# Nanobody mutations at the interface with [ribosomal protein bS18]-alanine N-acetyltransferase

The target was the [ribosomal protein bS18]-alanine N-acetyltransferase from Leeia.

Target sequence: MSTPQIQRLGQHDLDALVELDAAAGPWPWNRNQFQGSLELGDRVYGYVQDGELLAFAIIQPVLDEASLLNIAVAASQQGQGIARTFLRSLLTTLAAEGIHKVFLEVRASNQPARALYTRLGFQSAGVRRNYYPIHGGREDADCMVLQLEAA

Starting nanobody, numbered sequentially along the chain: QVQLQESGGGLVQAGDSLRLSCTTSGSTSRINIVGWFRQAPGEEREFGASIDRFGDTEYADSVKGRFTISRDNAKNTVYLQMNSLKAEDTAVYYCAADRFLGALLPDNVDYWGQGTQVTVSS

Modelled complex:
Amino acid sequence: MSTPQIQRLGQHDLDALVELDAAAGPWPWNRNQFQGSLELGDRVYGYVQDGELLAFAIIQPVLDEASLLNIAVAASQQGQGIARTFLRSLLTTLAAEGIHKVFLEVRASNQPARALYTRLGFQSAGVRRNYYPIHGGREDADCMVLQLEAA
Amino acid sequence: QVQLQESGGGLVQAGDSLRLSCTTSGSTSRINIVGWFRQAPGEEREFGASIDRFGDTEYADSVKGRFTISRDNAKNTVYLQMNSLKAEDTAVYYCAADRFLGALLPDNVDYWGQGTQVTVSS
Repeated sequence: MSTPQIQRLGQHDLDALVELDAAAGPWPWNRNQFQGSLELGDRVYGYVQDGELLAFAIIQPVLDEASLLNIAVAASQQGQGIARTFLRSLLTTLAAEGIHKVFLEVRASNQPARALYTRLGFQSAGVRRNYYPIHGGREDADCMVLQLEAA
Repeated sequence: QVQLQESGGGLVQAGDSLRLSCTTSGSTSRINIVGWFRQAPGEEREFGASIDRFGDTEYADSVKGRFTISRDNAKNTVYLQMNSLKAEDTAVYYCAADRFLGALLPDNVDYWGQGTQVTVSS
């Protein structure tokens, strides 16, 4: 059993990304969004163990800042603390690459994700009302920010 | 810094068409959604239409079927084609942009243009 490692993903990983996200939760990105991120130069990271994709994250870098646009853990791997381990390692990688600030948005109702981000040092920086669709309406997003220490 | 410059407003008659342009400059790689709001005198700004970095569009019910939003990435320009204009479409039209994906709402717009007047005479 090897230690999972972060690696960059590319166009050949498109099918795997779409399948993982569709199975991981109720609000998956569609194929056009993944294809767009790959084409627009976003950094797509995989968390890989023995050739298996355990999780992915999509990072949009702008100068020395970045936005975490999407993150998901494979359905079979959920509940194992993988999101925390992966995101901690990813933040270290981003700091080593010169990123000093990371932004994200998260559904107001997604308490587990918000708690995870808070434990990693993210702080709420505002609310975007009615940002996300839900069944029969919309819900707010919590906008969170993390300052990264220089590596 | 991102700057938004609207153009294409003017005075037209009901039933006419008009095309607005919004050109973005500065750190445009931060922009993930661009759209249009409008504000009639004495009213609050209301959402009209938006287009995100992936080309996905959204329209307010009041303009669906009459307005079309589109984008020319080479020119960093977003267009609003307004057909079958009505007196009720009279407003200042504002370009809006945001660095996050999702709904473009007045309270979460990162950047606003200065506005362009559209007047539709009946």

None of these nanobodies was made or assayed, and every structure and effect on binding is a computed prediction.

## CDR3 and target Y131

The first trial made A103S in CDR3, which left predicted binding essentially unchanged. The alanine had rested against target Y131 and shared a backbone hydrogen bond with it. Serine gave up that grip and hydrogen-bonded to target R138, apparently an even exchange. The starting design remained the template, the best design so far on which each trial built.

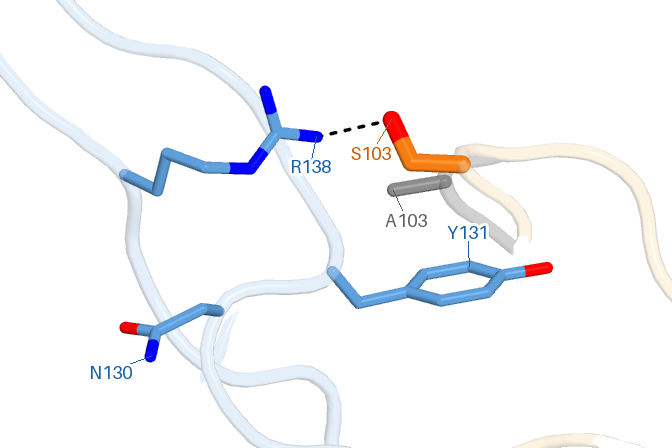
A103S beside target N130, Y131 and R138, with the old side chain gray, the new one orange and target residues blue. Dashes in these pictures mark polar contacts in a single prediction; the description keeps to bonds found in a majority of the models.

Trial 2 paired F100G with G102Y and was favored by the calculation. F100 had lain against target F103, E105, R128 and Y131, packing that glycine largely surrendered. Position 102 had only grazed target Y131, but tyrosine there packed against target Y131 and Y132, hydrogen-bonded to target W29 and bonded to Y131 through its backbone. Binder A103 lost its own backbone bond. Moving the aromatic ring along the loop plausibly suited this aromatic patch, though neither mutation was tried alone. Both entered the template.

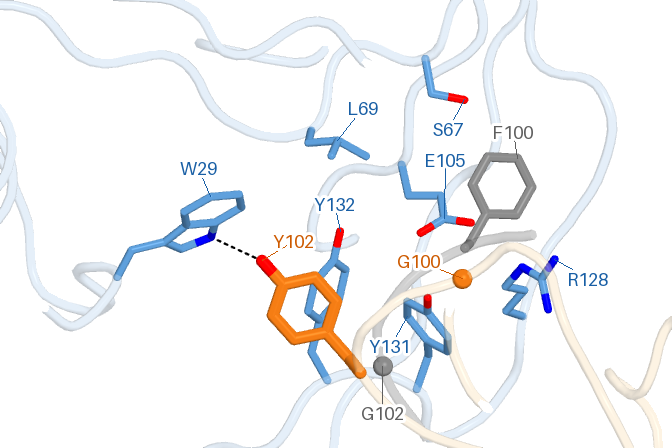
F100G and G102Y with target W29, L69, E105, R128, Y131 and Y132.

Y102G and A103G, combined in trial 3, were predicted to weaken binding. G102 kept the backbone bond to target Y131 but lost the ring packing and the bond to target W29, while G103 hardly reached Y131. New packing by binder L105 and N108 evidently did not compensate. A glycine-rich loop may also be costlier to hold in one shape.

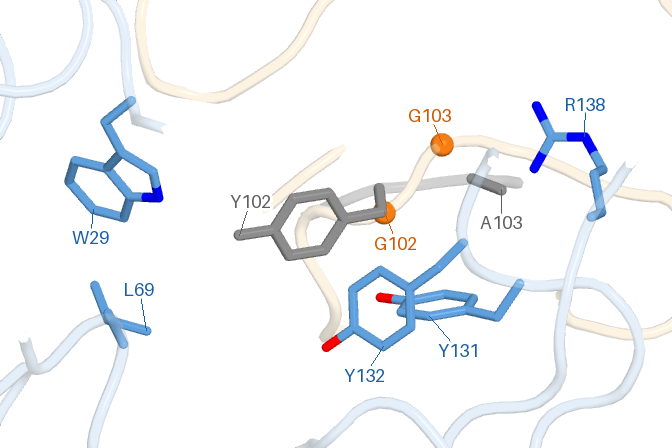
Y102G and A103G with target W29, Y131, Y132 and R138.

## CDR1 and the CDR3 residues near target R128

In trial 4, the calculation disfavored R30Y in CDR1 together with Y102L. Y30 still packed against target V62, but a hydrogen bond replaced the salt bridge to target E65. L102 stayed against target Y131 and Y132, yet had no hydroxyl to offer target W29. Either mutation could have been responsible, and neither was kept.

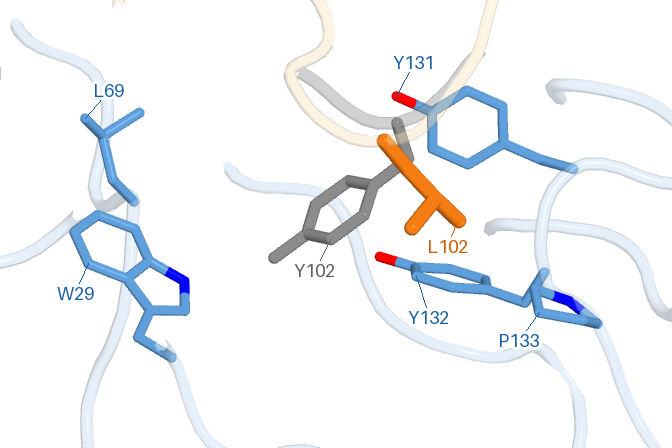
Y102L with target W29, Y131, Y132 and P133.

Trial 5 introduced A103P and N108L, which were also predicted to weaken binding. Proline left target Y131 and only brushed target R138. Leucine kept the packing of N108 against target R128 but not its backbone hydrogen bond. Although binder R30 and Y102 gained contacts, Y102 lost its bond to target W29, perhaps because the rigid proline reshaped the loop.

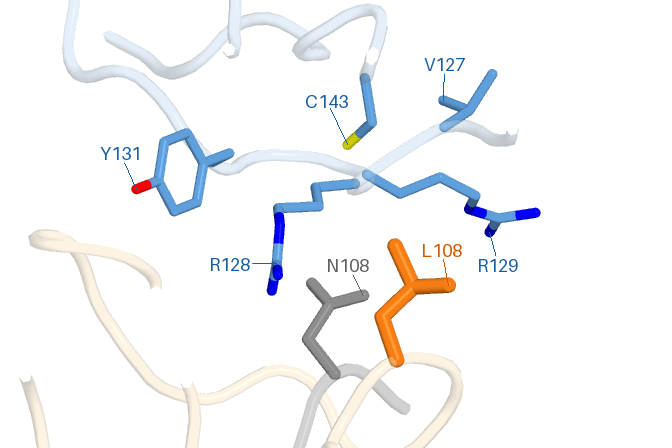
N108L with target V127, R128, R129 and Y131.

D98R, alone in trial 6, was strongly disfavored by the calculation. The aspartate had formed a salt bridge with target R128. Arginine packed against target R128 and Y131, but brought one positive charge close to another. Trading attraction for repulsion probably outweighed the added packing.

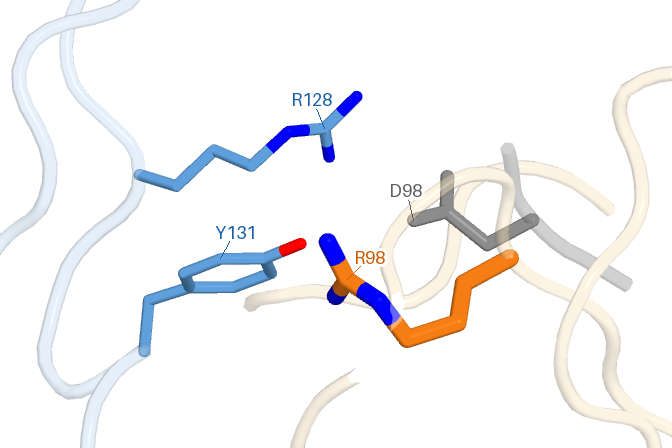
D98R with target R128 and Y131.

Trial 7 made R30G and was predicted to strengthen binding, so it became the template. Glycine abandoned the packing against target V62 and the salt bridge to target E65, and those losses do not explain the gain. Elsewhere, binder E58 formed a salt bridge with target R138, Y102 reached target P133 and L105 settled against target Y131, while N108 lost its backbone bond to target R128. Removing a long side chain may have let the nanobody seat differently.

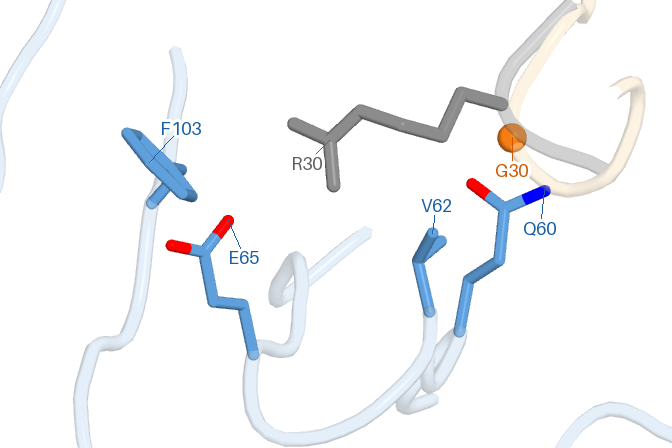
R30G with target Q60, V62, E65 and F103.

## The aromatic patch around target W29

Y102S, the sole mutation in trial 8, was predicted to weaken binding greatly. Serine still touched target Y131 and Y132 and hydrogen-bonded to the Y131 backbone, but it reached neither target W29 nor P133. The salt bridge from binder E58 to target R138 also vanished. A hydroxyl on a short side chain was apparently no substitute for one at the end of a ring.

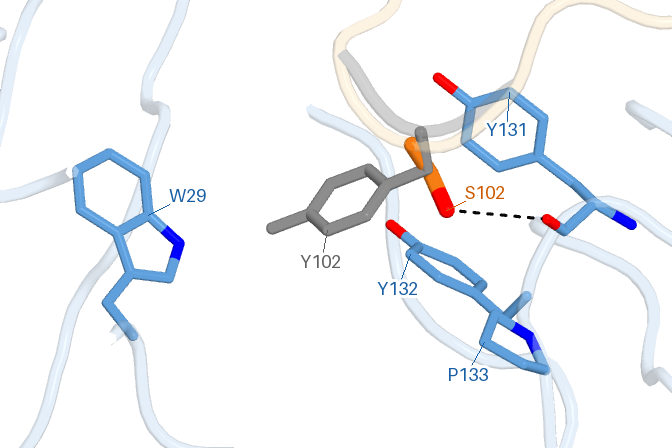
Y102S with target W29, Y131, Y132 and P133.

Trial 9 combined R53F in CDR2 with Y102F, and the calculation strongly disfavored the pair. F102 preserved the ring packing but lost the hydrogen bonds to target W29 and Y131. F53 packed against target W29 and L40 at the cost of the salt bridge to target D42. Next door, binder F54 lost its hold on target N32, G36 and L40. With both loops disturbed, the penalty could not be assigned to the missing hydroxyl alone.

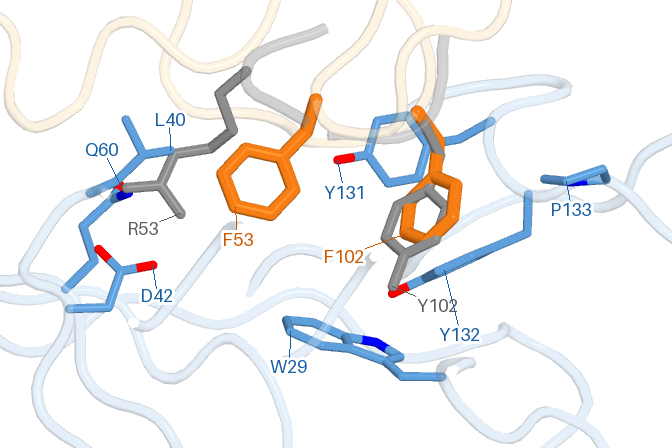
R53F and Y102F with target W29, L40, D42, Y131 and Y132.

D98Y with Y102L, in trial 10, was likewise predicted to weaken binding sharply. Y98 packed against target R128 and Y131 but could not form a salt bridge. L102 retained target Y131 and Y132 while losing its hydrogen bonds and its contact with target P133. The binder's E58 salt bridge went too. As in trial 6, packing at position 98 did not appear to replace the acid, although here a second mutation clouded the comparison.

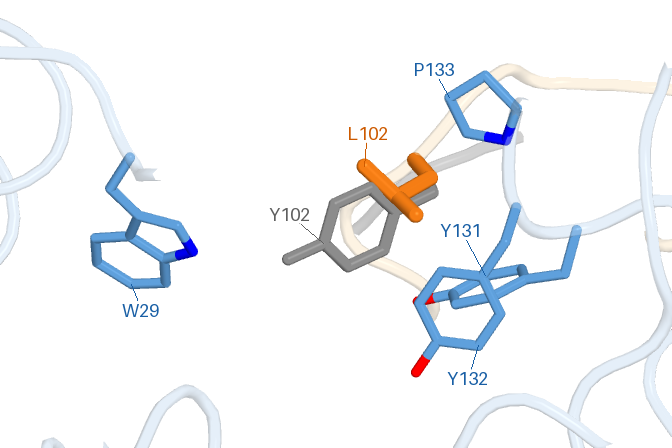
Y102L with target W29, Y131, Y132 and P133.

Trial 11 made L101A and N108V, a combination heavily disfavored by the calculation. A101 kept the backbone bond to target Y131 but no longer reached target L69, and binder Y102 slipped off target P133. Valine packed against target R128 much as asparagine had. The lost hydrophobic contact of the leucine was the more visible cause, though it was not isolated. The template stayed as it had been since trial 7.

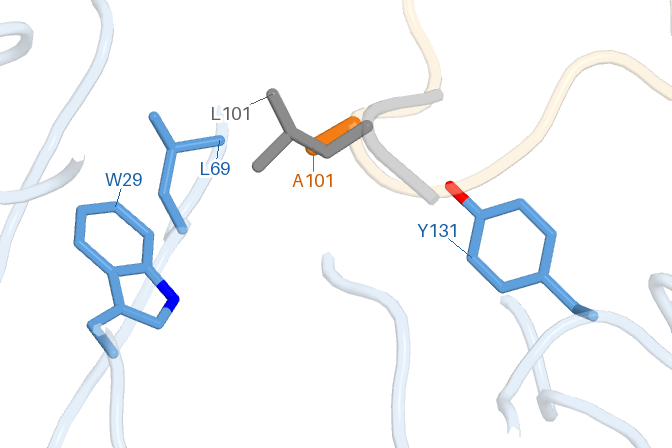
L101A with target W29, L69 and Y131.

## CDR2 and the end of CDR3

D52N and D56E, made together in CDR2 in trial 12, were predicted to strengthen binding. Position 52 had no lasting target contact with either residue. D56 had only skimmed target N32 and Q33, whereas the longer glutamate packed against Q33 and hydrogen-bonded to it. The extra reach was a likely benefit, but removing the charge at position 52 may also have mattered. Both mutations joined the template.

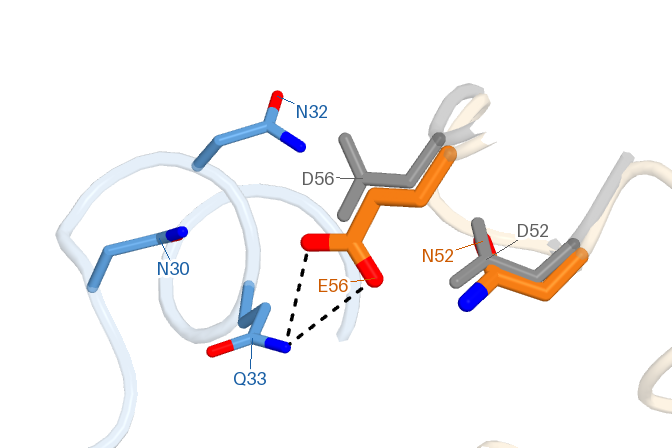
D52N and D56E with target N30, N32 and Q33.

Trial 13 lengthened acidic residues in CDR3 with D107E and D110E, and the calculation was indifferent. E107 just grazed target R129. D110 had formed a salt bridge with target R128 in the starting design but had no stable contact in this template, and glutamate did not restore one. Neither mutation was adopted.

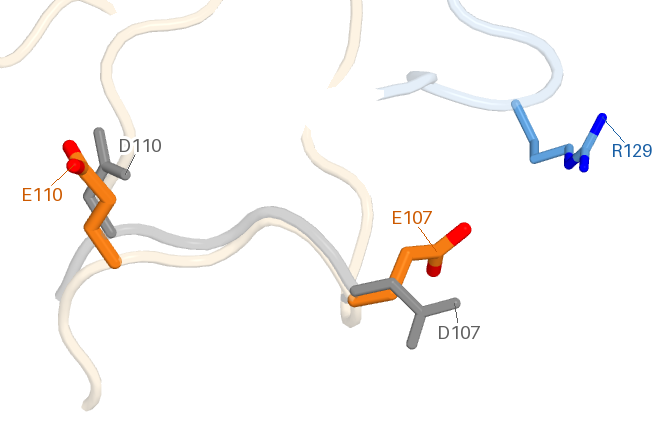
D107E and D110E with target R129.

N108D, in trial 14, made little difference to predicted binding and was not retained. Aspartate kept the packing against target R128 and added a salt bridge to it. The contacts did not explain why this brought no gain, though binder D98 may already have satisfied that charge.

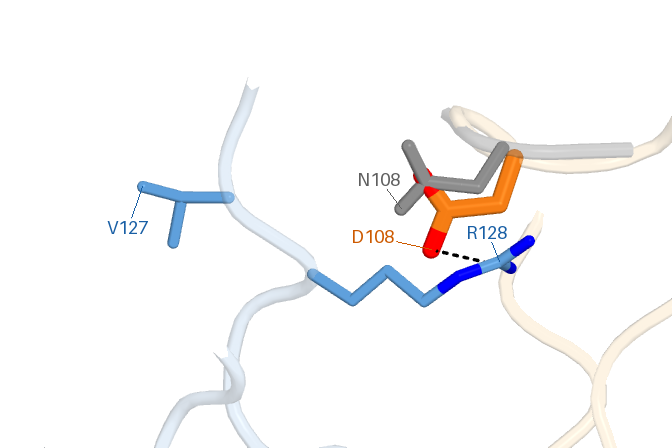
N108D with target V127 and R128.

In trial 15, E56N and Y102G were predicted to weaken binding substantially. The shorter N56 let go of target Q33 and barely met target N32. G102 made a backbone bond to target Y131 but lost the ring packing and the bond to target W29. Binder A103 regained its backbone bond and L101 packed against W29, which evidently did not offset the losses.

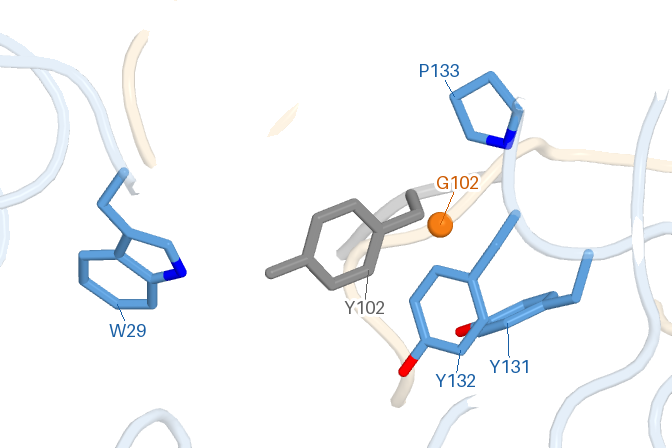
Y102G with target W29, Y131, Y132 and P133.

Trial 16 combined D107E with N108D, and predicted binding stayed about level. D108 again formed a salt bridge with target R128 and E107 brushed target R129, while binder L105 lost its packing against target R128 and Y131. The template was unchanged.

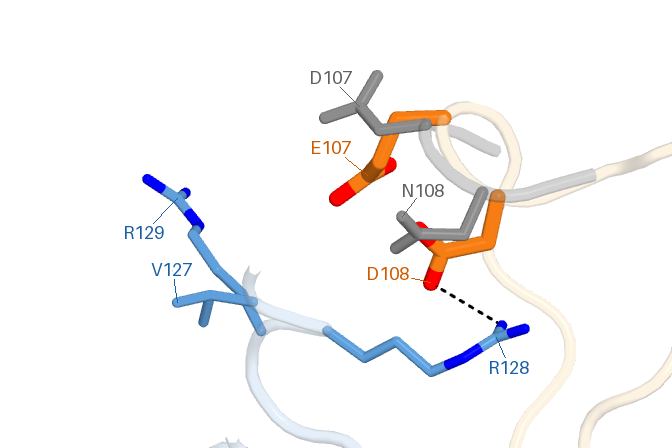
D107E and N108D with target V127, R128 and R129.

## What the target wants from a binder

The best design was the template from trial 12, carrying R30G, D52N, D56E, F100G and G102Y. The calculation favored it by a wide margin over the start, and its interface was modelled with confidence.

Final nanobody: QVQLQESGGGLVQAGDSLRLSCTTSGSTSGINIVGWFRQAPGEEREFGASINRFGETEYADSVKGRFTISRDNAKNTVYLQMNSLKAEDTAVYYCAADRGLYALLPDNVDYWGQGTQVTVSS

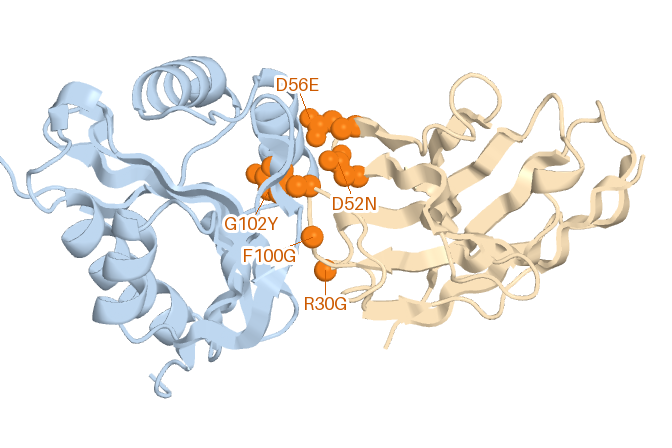
The whole final complex, with the target pale blue, the binder pale orange and side chains that differ from the start as orange spheres.

In CDR3, the predictions favored tyrosine at 102, long enough to pack against target Y131, Y132 and P133 while hydrogen-bonding to target W29. They also favored an acid at 98 facing target R128 and, less directly, leucine at 101 against target L69. Alanine or serine served at 103, and glycine was accepted at 100 alongside Y102.

In CDR2, the favored arrangement had binder R53 paired with target D42, E56 reaching target Q33 and E58 paired with target R138. Binder F54, never mutated, lay across target W29, Q33, G36 and L40. In CDR1, glycine was preferred to arginine at 30, and binder S29 and N32 hydrogen-bonded to target Q60.

The predictions argued against a positive charge at 98 and against shrinking Y102. Every design that replaced that tyrosine was disfavored, as were the paired mutations that put hydrophobic side chains in place of the salt bridges at 53 or 98. Longer acids at 107 and 110, or an added one at 108, brought no predicted benefit.